Designing an antibody Fv against recombination endonuclease VII

This site on recombination endonuclease VII poses a mixed chemical problem. Its N-terminal loop and short strands put aromatic and aliphatic groups right beside charged side chains and polar backbone. A binder has to cover the greasy parts without burying polar groups that have no partner.

Target sequence: MARFKECFKCKTVQPLTEFYKHQAMADGHLNKCKTCTKNDVATHRLQNIEKIRAYDRRRAKLPKRAKAAQEISAAWKQADKRRMKAHNAVARALKAGKLVRQPCIRCGKQKSIAHHEDYDYSLKVMWLCQPCHKQRHKELNASSF

Starting Fv: VH: QVQLVQSGAEVKKPGSSVKVSCKASGGSVRKQVISWVRQAPGQGLEWMGWILAGKGMTNYAQKFQGRVIITADESSNTAYMELNSLKSEDTAVYYCAKLVLLRSKDKPDSPGTNVLIWGQGTMVTVSS VL: DIVLTQTPLSLPVSLGDQASISCRSSQSLLDSDGDSYLHWYLQKPGQSPKLLIYKASNRDSGVPDRFSGSGSGTDFTLKISRVEAEDLGVYFCSQISTEGPFTFGAGTKLELK

HC is the heavy chain and LC the light chain, each numbered sequentially rather than by an antibody scheme. All structures and effects on binding here are computed predictions, and none has been measured.

At the start, HC V33, W50 and L99 and LC I96, T98 and F102 surround target F4. LC D31 and D33 form salt bridges with target R3, and the backbone of HC K31 hydrogen-bonds to that of target V13. Each round is made on the working design, meaning the best so far, and compared with it.

Round 1. HC K31->R + LC E99->D leaves predicted affinity about where it was. In CDR-H1, arginine keeps the backbone hydrogen bond to target V13, which needs no particular side chain, and adds packing on target T12. In CDR-L3, the shorter aspartate only grazes target A2, where glutamate packed against it. Both swaps preserve charge, and neither is kept.

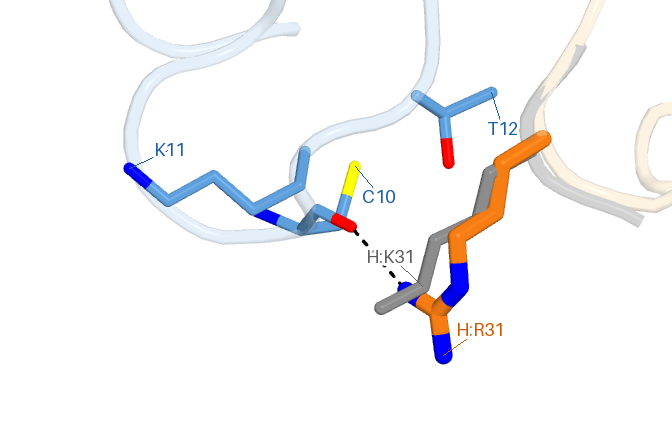
HC K31->R near target C10, K11 and T12, with the old side chain gray, the new one orange and the target's residues blue. These views use one predicted model apiece and draw its polar contacts as dashes; the text counts only contacts that most of the models share.

Round 2. With HC K55->D + LC Y37->I, computed binding goes down. HC K55 in CDR-H2 hydrogen-bonds to target Q14 and T35, while LC Y37 in CDR-L1 lies against target M1 and R3 and hydrogen-bonds to R3. The variant cannot be placed reliably, so its contacts are unknown. Aspartate lacks lysine's reach and donor group, and isoleucine has no hydroxyl, so either could be responsible. Both are dropped.

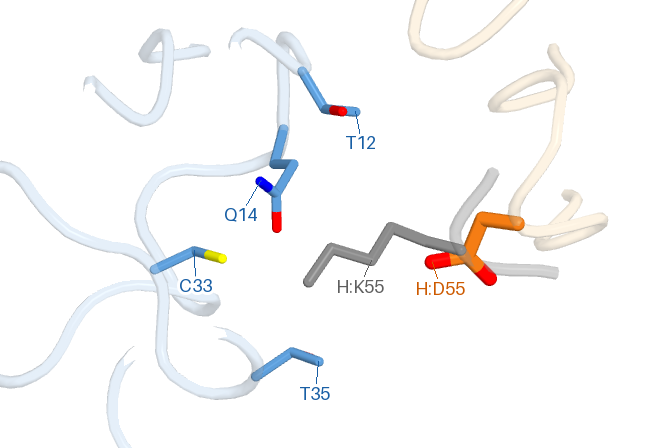
HC K55->D, laid onto the earlier design's pose, with target T12, Q14, C33 and T35.

Round 3. HC W50->F + LC L29->V makes no real difference to computed binding. The smaller ring in CDR-H2 still meets target F4 but no longer reaches P15, while valine in CDR-L1 settles against target M1, which leucine only brushed. Elsewhere, HC N114 gains a hydrogen bond to the target F4 backbone and HC L52 leaves target T12. Gains and losses may cancel, and the starting design stays.

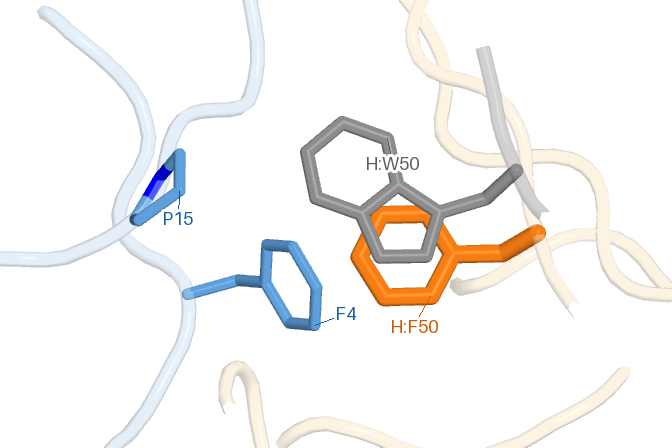
HC W50->F beside target F4 and P15.

Round 4. Predicted affinity holds steady with HC P111->L + LC T98->I. Leucine in CDR-H3 reaches target M1, A26 and D27, where proline had no stable contact. Isoleucine keeps target R3 and P15 and adds L16, but gives up A2 and F4. HC N114 bonds to the backbone of target R3 and F4, while LC Y37 and E99 lose their packing on R3 and A2. The added hydrophobic bulk seems to redistribute contact without improving it, and is not retained.

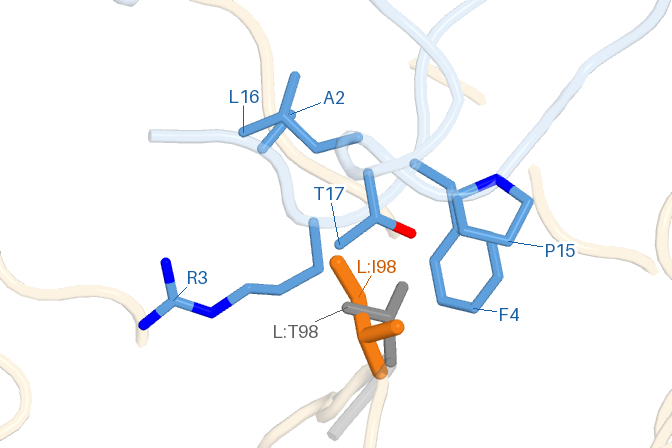
LC T98->I with target A2, R3, F4, P15, L16 and T17.

Round 5. LC Y37->N + LC I96->F gives essentially unchanged computed binding. Asparagine loses tyrosine's packing and hydrogen bond on target R3 and hardly meets M1. Phenylalanine in CDR-L3, though larger than isoleucine, makes less contact with target F4. HC P111 moves onto target R3 and LC L29 onto M1, which may compensate. The pair is set aside, but it suggests that the tyrosine is replaceable.

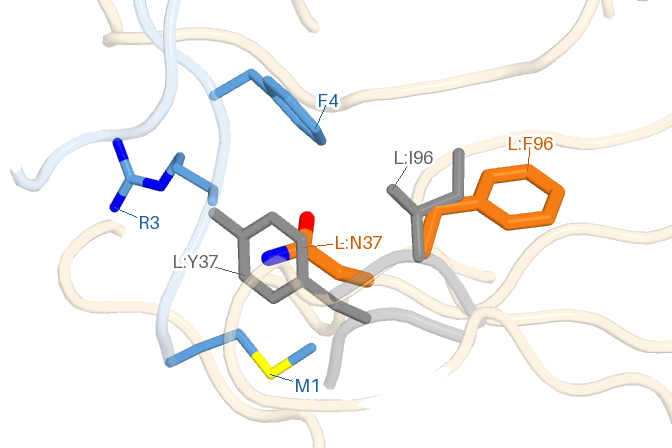
LC Y37->N + LC I96->F around target M1, R3 and F4.

Round 6. Predicted affinity falls with HC K31->N + HC M57->K. HC K31 supplied the backbone bond to target V13, and HC M57 in CDR-H2 rested on target P15 and E18. No dependable pose emerges for the variant. Lysine might look like a partner for E18, but it also brings a charge next to the nonpolar proline ring. That cost, or the loss of a long basic side chain at HC 31, could explain the result. Neither mutation is kept.

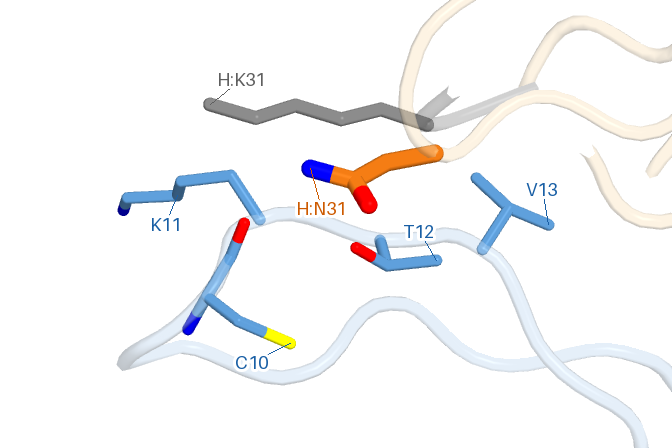
HC K31->N, laid onto the earlier design's pose, with target C10, K11, T12 and V13.

Round 7. HC L52->H alone sends computed binding down. This CDR-H2 leucine packs on target T12 and Q14, and with histidine the complex has no trustworthy pose. A plausible reading is that a rigid, flat ring fits poorly against this strand, where a nonaromatic side chain can adjust. Leucine stays.

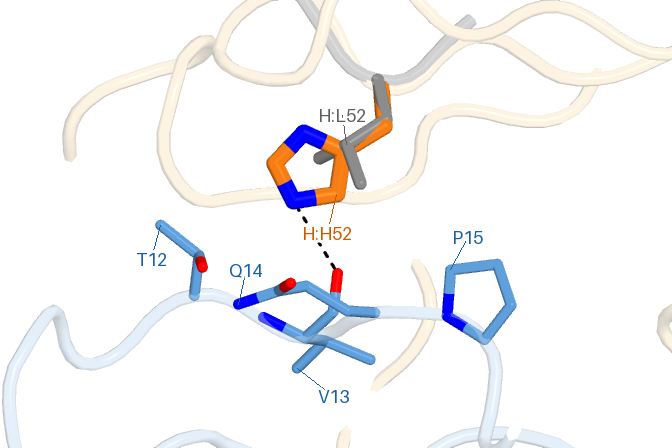
HC L52->H next to target T12, V13, Q14 and P15.

Round 8. With LC T98->S + LC E99->D, predicted affinity rises. Serine keeps threonine's packing on target R3, F4 and P15, and now makes a backbone-to-backbone hydrogen bond with A2 and a hydrogen bond to the R3 backbone. Aspartate packs on target A2 as glutamate did. Removing threonine's methyl may let CDR-L3 sit closer to the target's main chain. The new bonds point to serine, although the two mutations are not separated here. Both enter the working design.

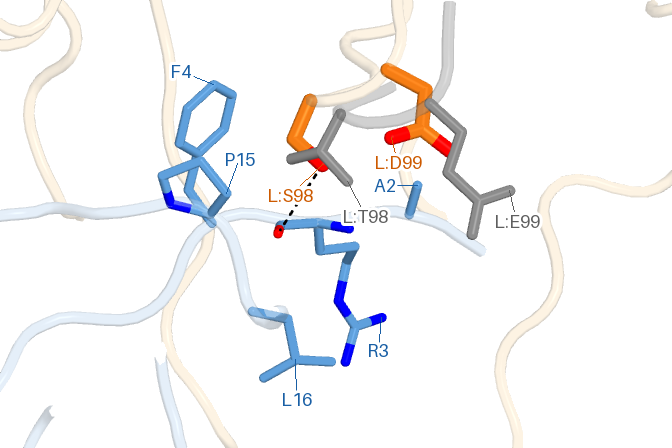
LC T98->S + LC E99->D with target A2, R3, F4, P15 and L16.

Round 9. LC S98->V lowers predicted affinity. Valine keeps the backbone bond to target A2 and packs on A2, R3, F4 and P15, but the hydrogen bond to the R3 backbone disappears, as does the packing of LC D99 on A2. This single change shows that serine matters in the model. Since threonine did not make that bond either, the likely requirement is a hydroxyl on a small, unbranched side chain. Serine is retained.

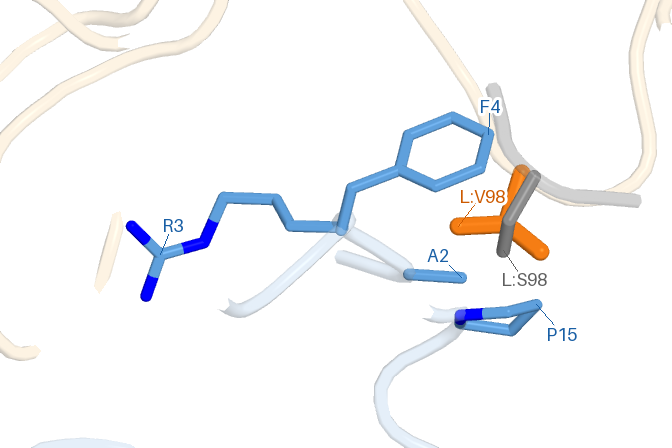
LC S98->V against target A2, R3, F4 and P15.

Round 10. Computed binding goes down sharply with HC L101->K. The CDR-H3 leucine packs on target E6, and the lysine variant has no reliable placement. A salt bridge might have been expected, but E6 is flanked in sequence by other residues with different demands, including the positive K5. Leucine probably provides nonpolar cover that a charged group cannot, and it remains.

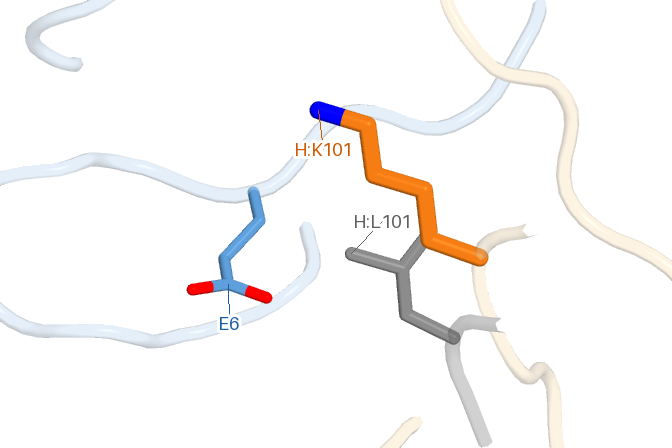
HC L101->K beside target E6.

Round 11. HC T113->A raises predicted affinity. Neither residue at this CDR-H3 position has a steady contact with the target, yet others in the loop gain packing: HC L101 on target K5, HC P111 on D27 and HC N114 on F4. The effect therefore looks indirect, with the smaller side chain perhaps letting the loop settle against the surface. Alanine is carried forward.

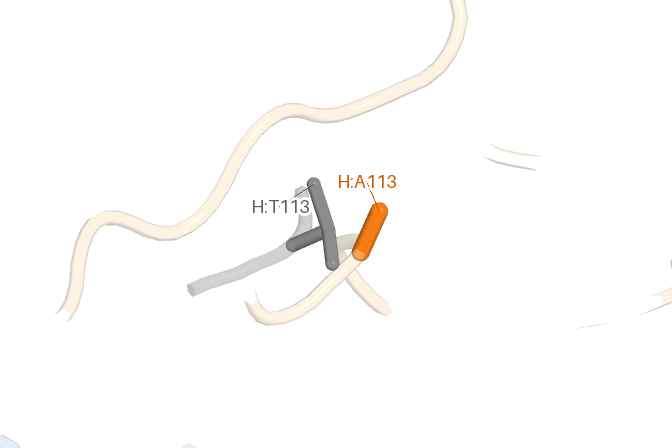
HC T113->A, with no target residue close enough to be drawn.

Round 12. For HC K31->R + HC L52->Q, computed binding goes up. Arginine keeps the backbone bond to target V13 and packs on K11, where lysine now lay on T12. Glutamine only skims target T12 and V13, replacing leucine's packing on T12 and Q14, and HC K55 loses its hydrogen bond to Q14. These contacts do not explain the gain, and neither mutation can be credited alone. Given round 7, HC 52 seems to accept a flexible polar side chain more readily than a ring. Both join the working design.

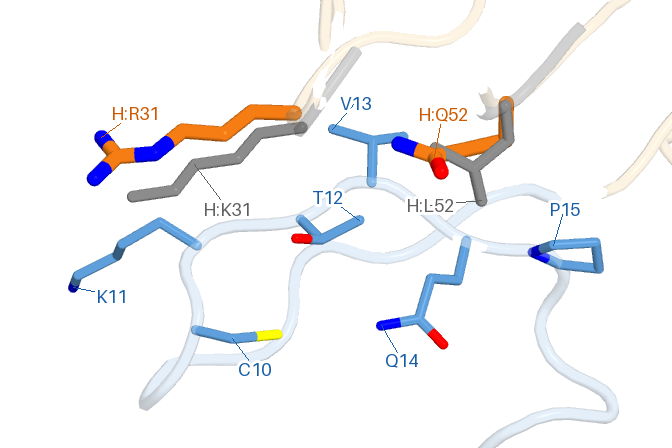
HC K31->R + HC L52->Q along target C10, K11, T12, V13, Q14 and P15.

Round 13. Predicted affinity rises with HC Q32->S + HC G112->P. Neither position, in CDR-H1 and CDR-H3 respectively, holds a stable target contact before or after, but HC L101 gains packing on target V13. Proline may restrict the loop to a useful shape, or serine may free some room nearby. Their contributions cannot be separated, and both are kept.

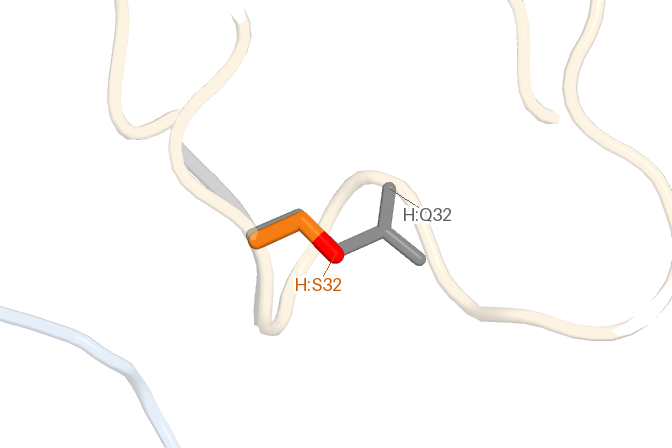
HC Q32->S, with no target residue near enough to be shown.

Round 14. HC D109->W + LC Y37->W leaves computed binding roughly level. In CDR-H3, tryptophan merely brushes target A26, as aspartate did. In CDR-L1, tryptophan keeps tyrosine's packing on target R3 but loses M1, which LC D31 also leaves. HC Q52 gains a hydrogen bond to the target V13 backbone. The larger rings bring no evident benefit, so the working design is unchanged.

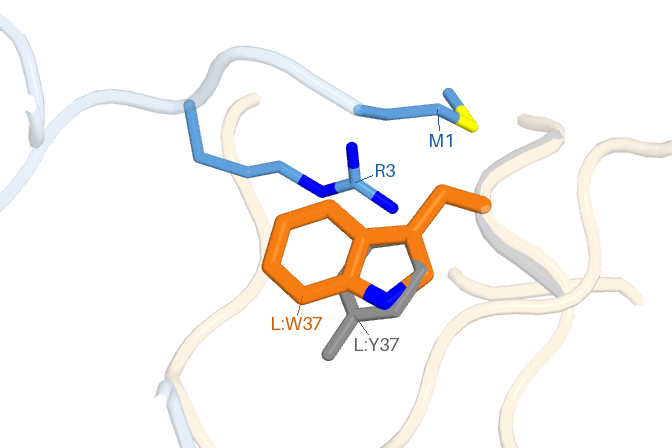
LC Y37->W near target M1 and R3.

Round 15. With HC N114->Y + LC S98->V, predicted affinity falls steeply. HC N114 in CDR-H3 packs on target F4 and hydrogen-bonds to its backbone, while LC S98 bonds to the backbone of A2 and R3. The variant yields no convincing pose. Valine was already unfavorable in round 9, and the larger drop here suggests that tyrosine adds a cost, perhaps by crowding F4 and removing the amide. Both are discarded.

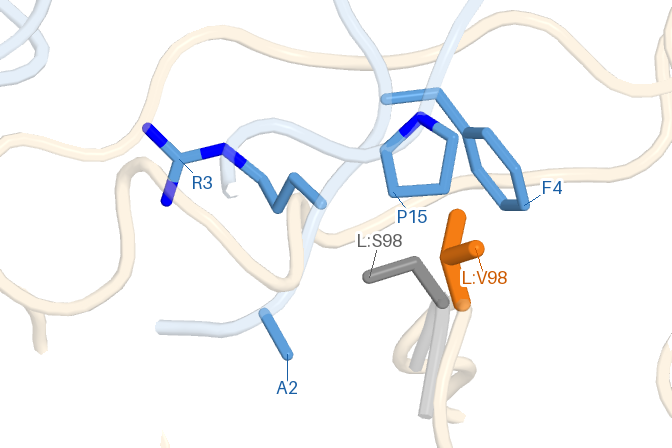
LC S98->V, laid onto the earlier design's pose, with target A2, R3, F4 and P15.

The best design overall comes from round 13 and carries HC K31->R + Q32->S + L52->Q + G112->P + T113->A and LC T98->S + E99->D. Its predicted affinity is far above that of the start, and its interface is modelled with confidence.

Final Fv: VH: QVQLVQSGAEVKKPGSSVKVSCKASGGSVRRSVISWVRQAPGQGLEWMGWIQAGKGMTNYAQKFQGRVIITADESSNTAYMELNSLKSEDTAVYYCAKLVLLRSKDKPDSPPANVLIWGQGTMVTVSS VL: DIVLTQTPLSLPVSLGDQASISCRSSQSLLDSDGDSYLHWYLQKPGQSPKLLIYKASNRDSGVPDRFSGSGSGTDFTLKISRVEAEDLGVYFCSQISSDGPFTFGAGTKLELK

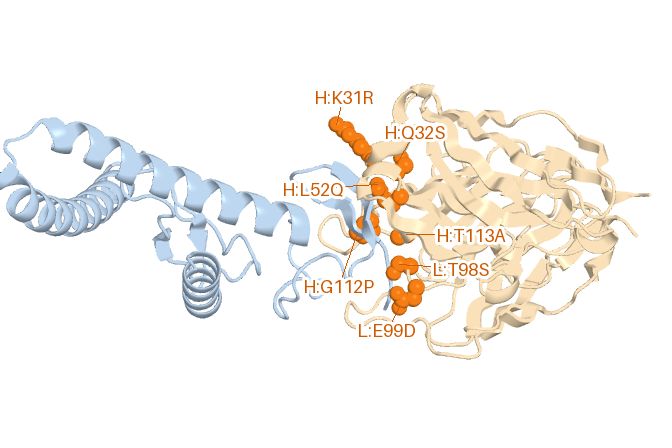
The whole final complex, with the target pale blue, the binder pale orange and the side chains that differ from the start as orange spheres.

The predictions favor a hydrophobic enclosure for target F4, built from HC V33, W50 and L99 and LC I96 and F102, with HC W50 and M57 covering target P15. Around it they favor small polar groups that meet the target's backbone: serine at LC 98 for A2 and R3 and, less directly tested, asparagine at HC 114 for F4. HC 101 suits a nonpolar side chain lying across target K5, E6 and V13. The final model also uses an acid at LC 31 for target R3, a lysine at HC 55 for T35, and the backbone of HC R31 for V13. Behind the contact surface, it benefits from alanine at HC 113 and the pairing of HC S32 with P112.

The changes to avoid, by these predictions, are lysine at HC 101, histidine at HC 52 and valine at LC 98. HC D55, N31, K57 and Y114 and LC I37 are suspect, though each was tried only in a pair. Larger hydrophobic side chains at LC 37, LC 96, HC 109 and HC 111 bring no computed gain in the combinations tried.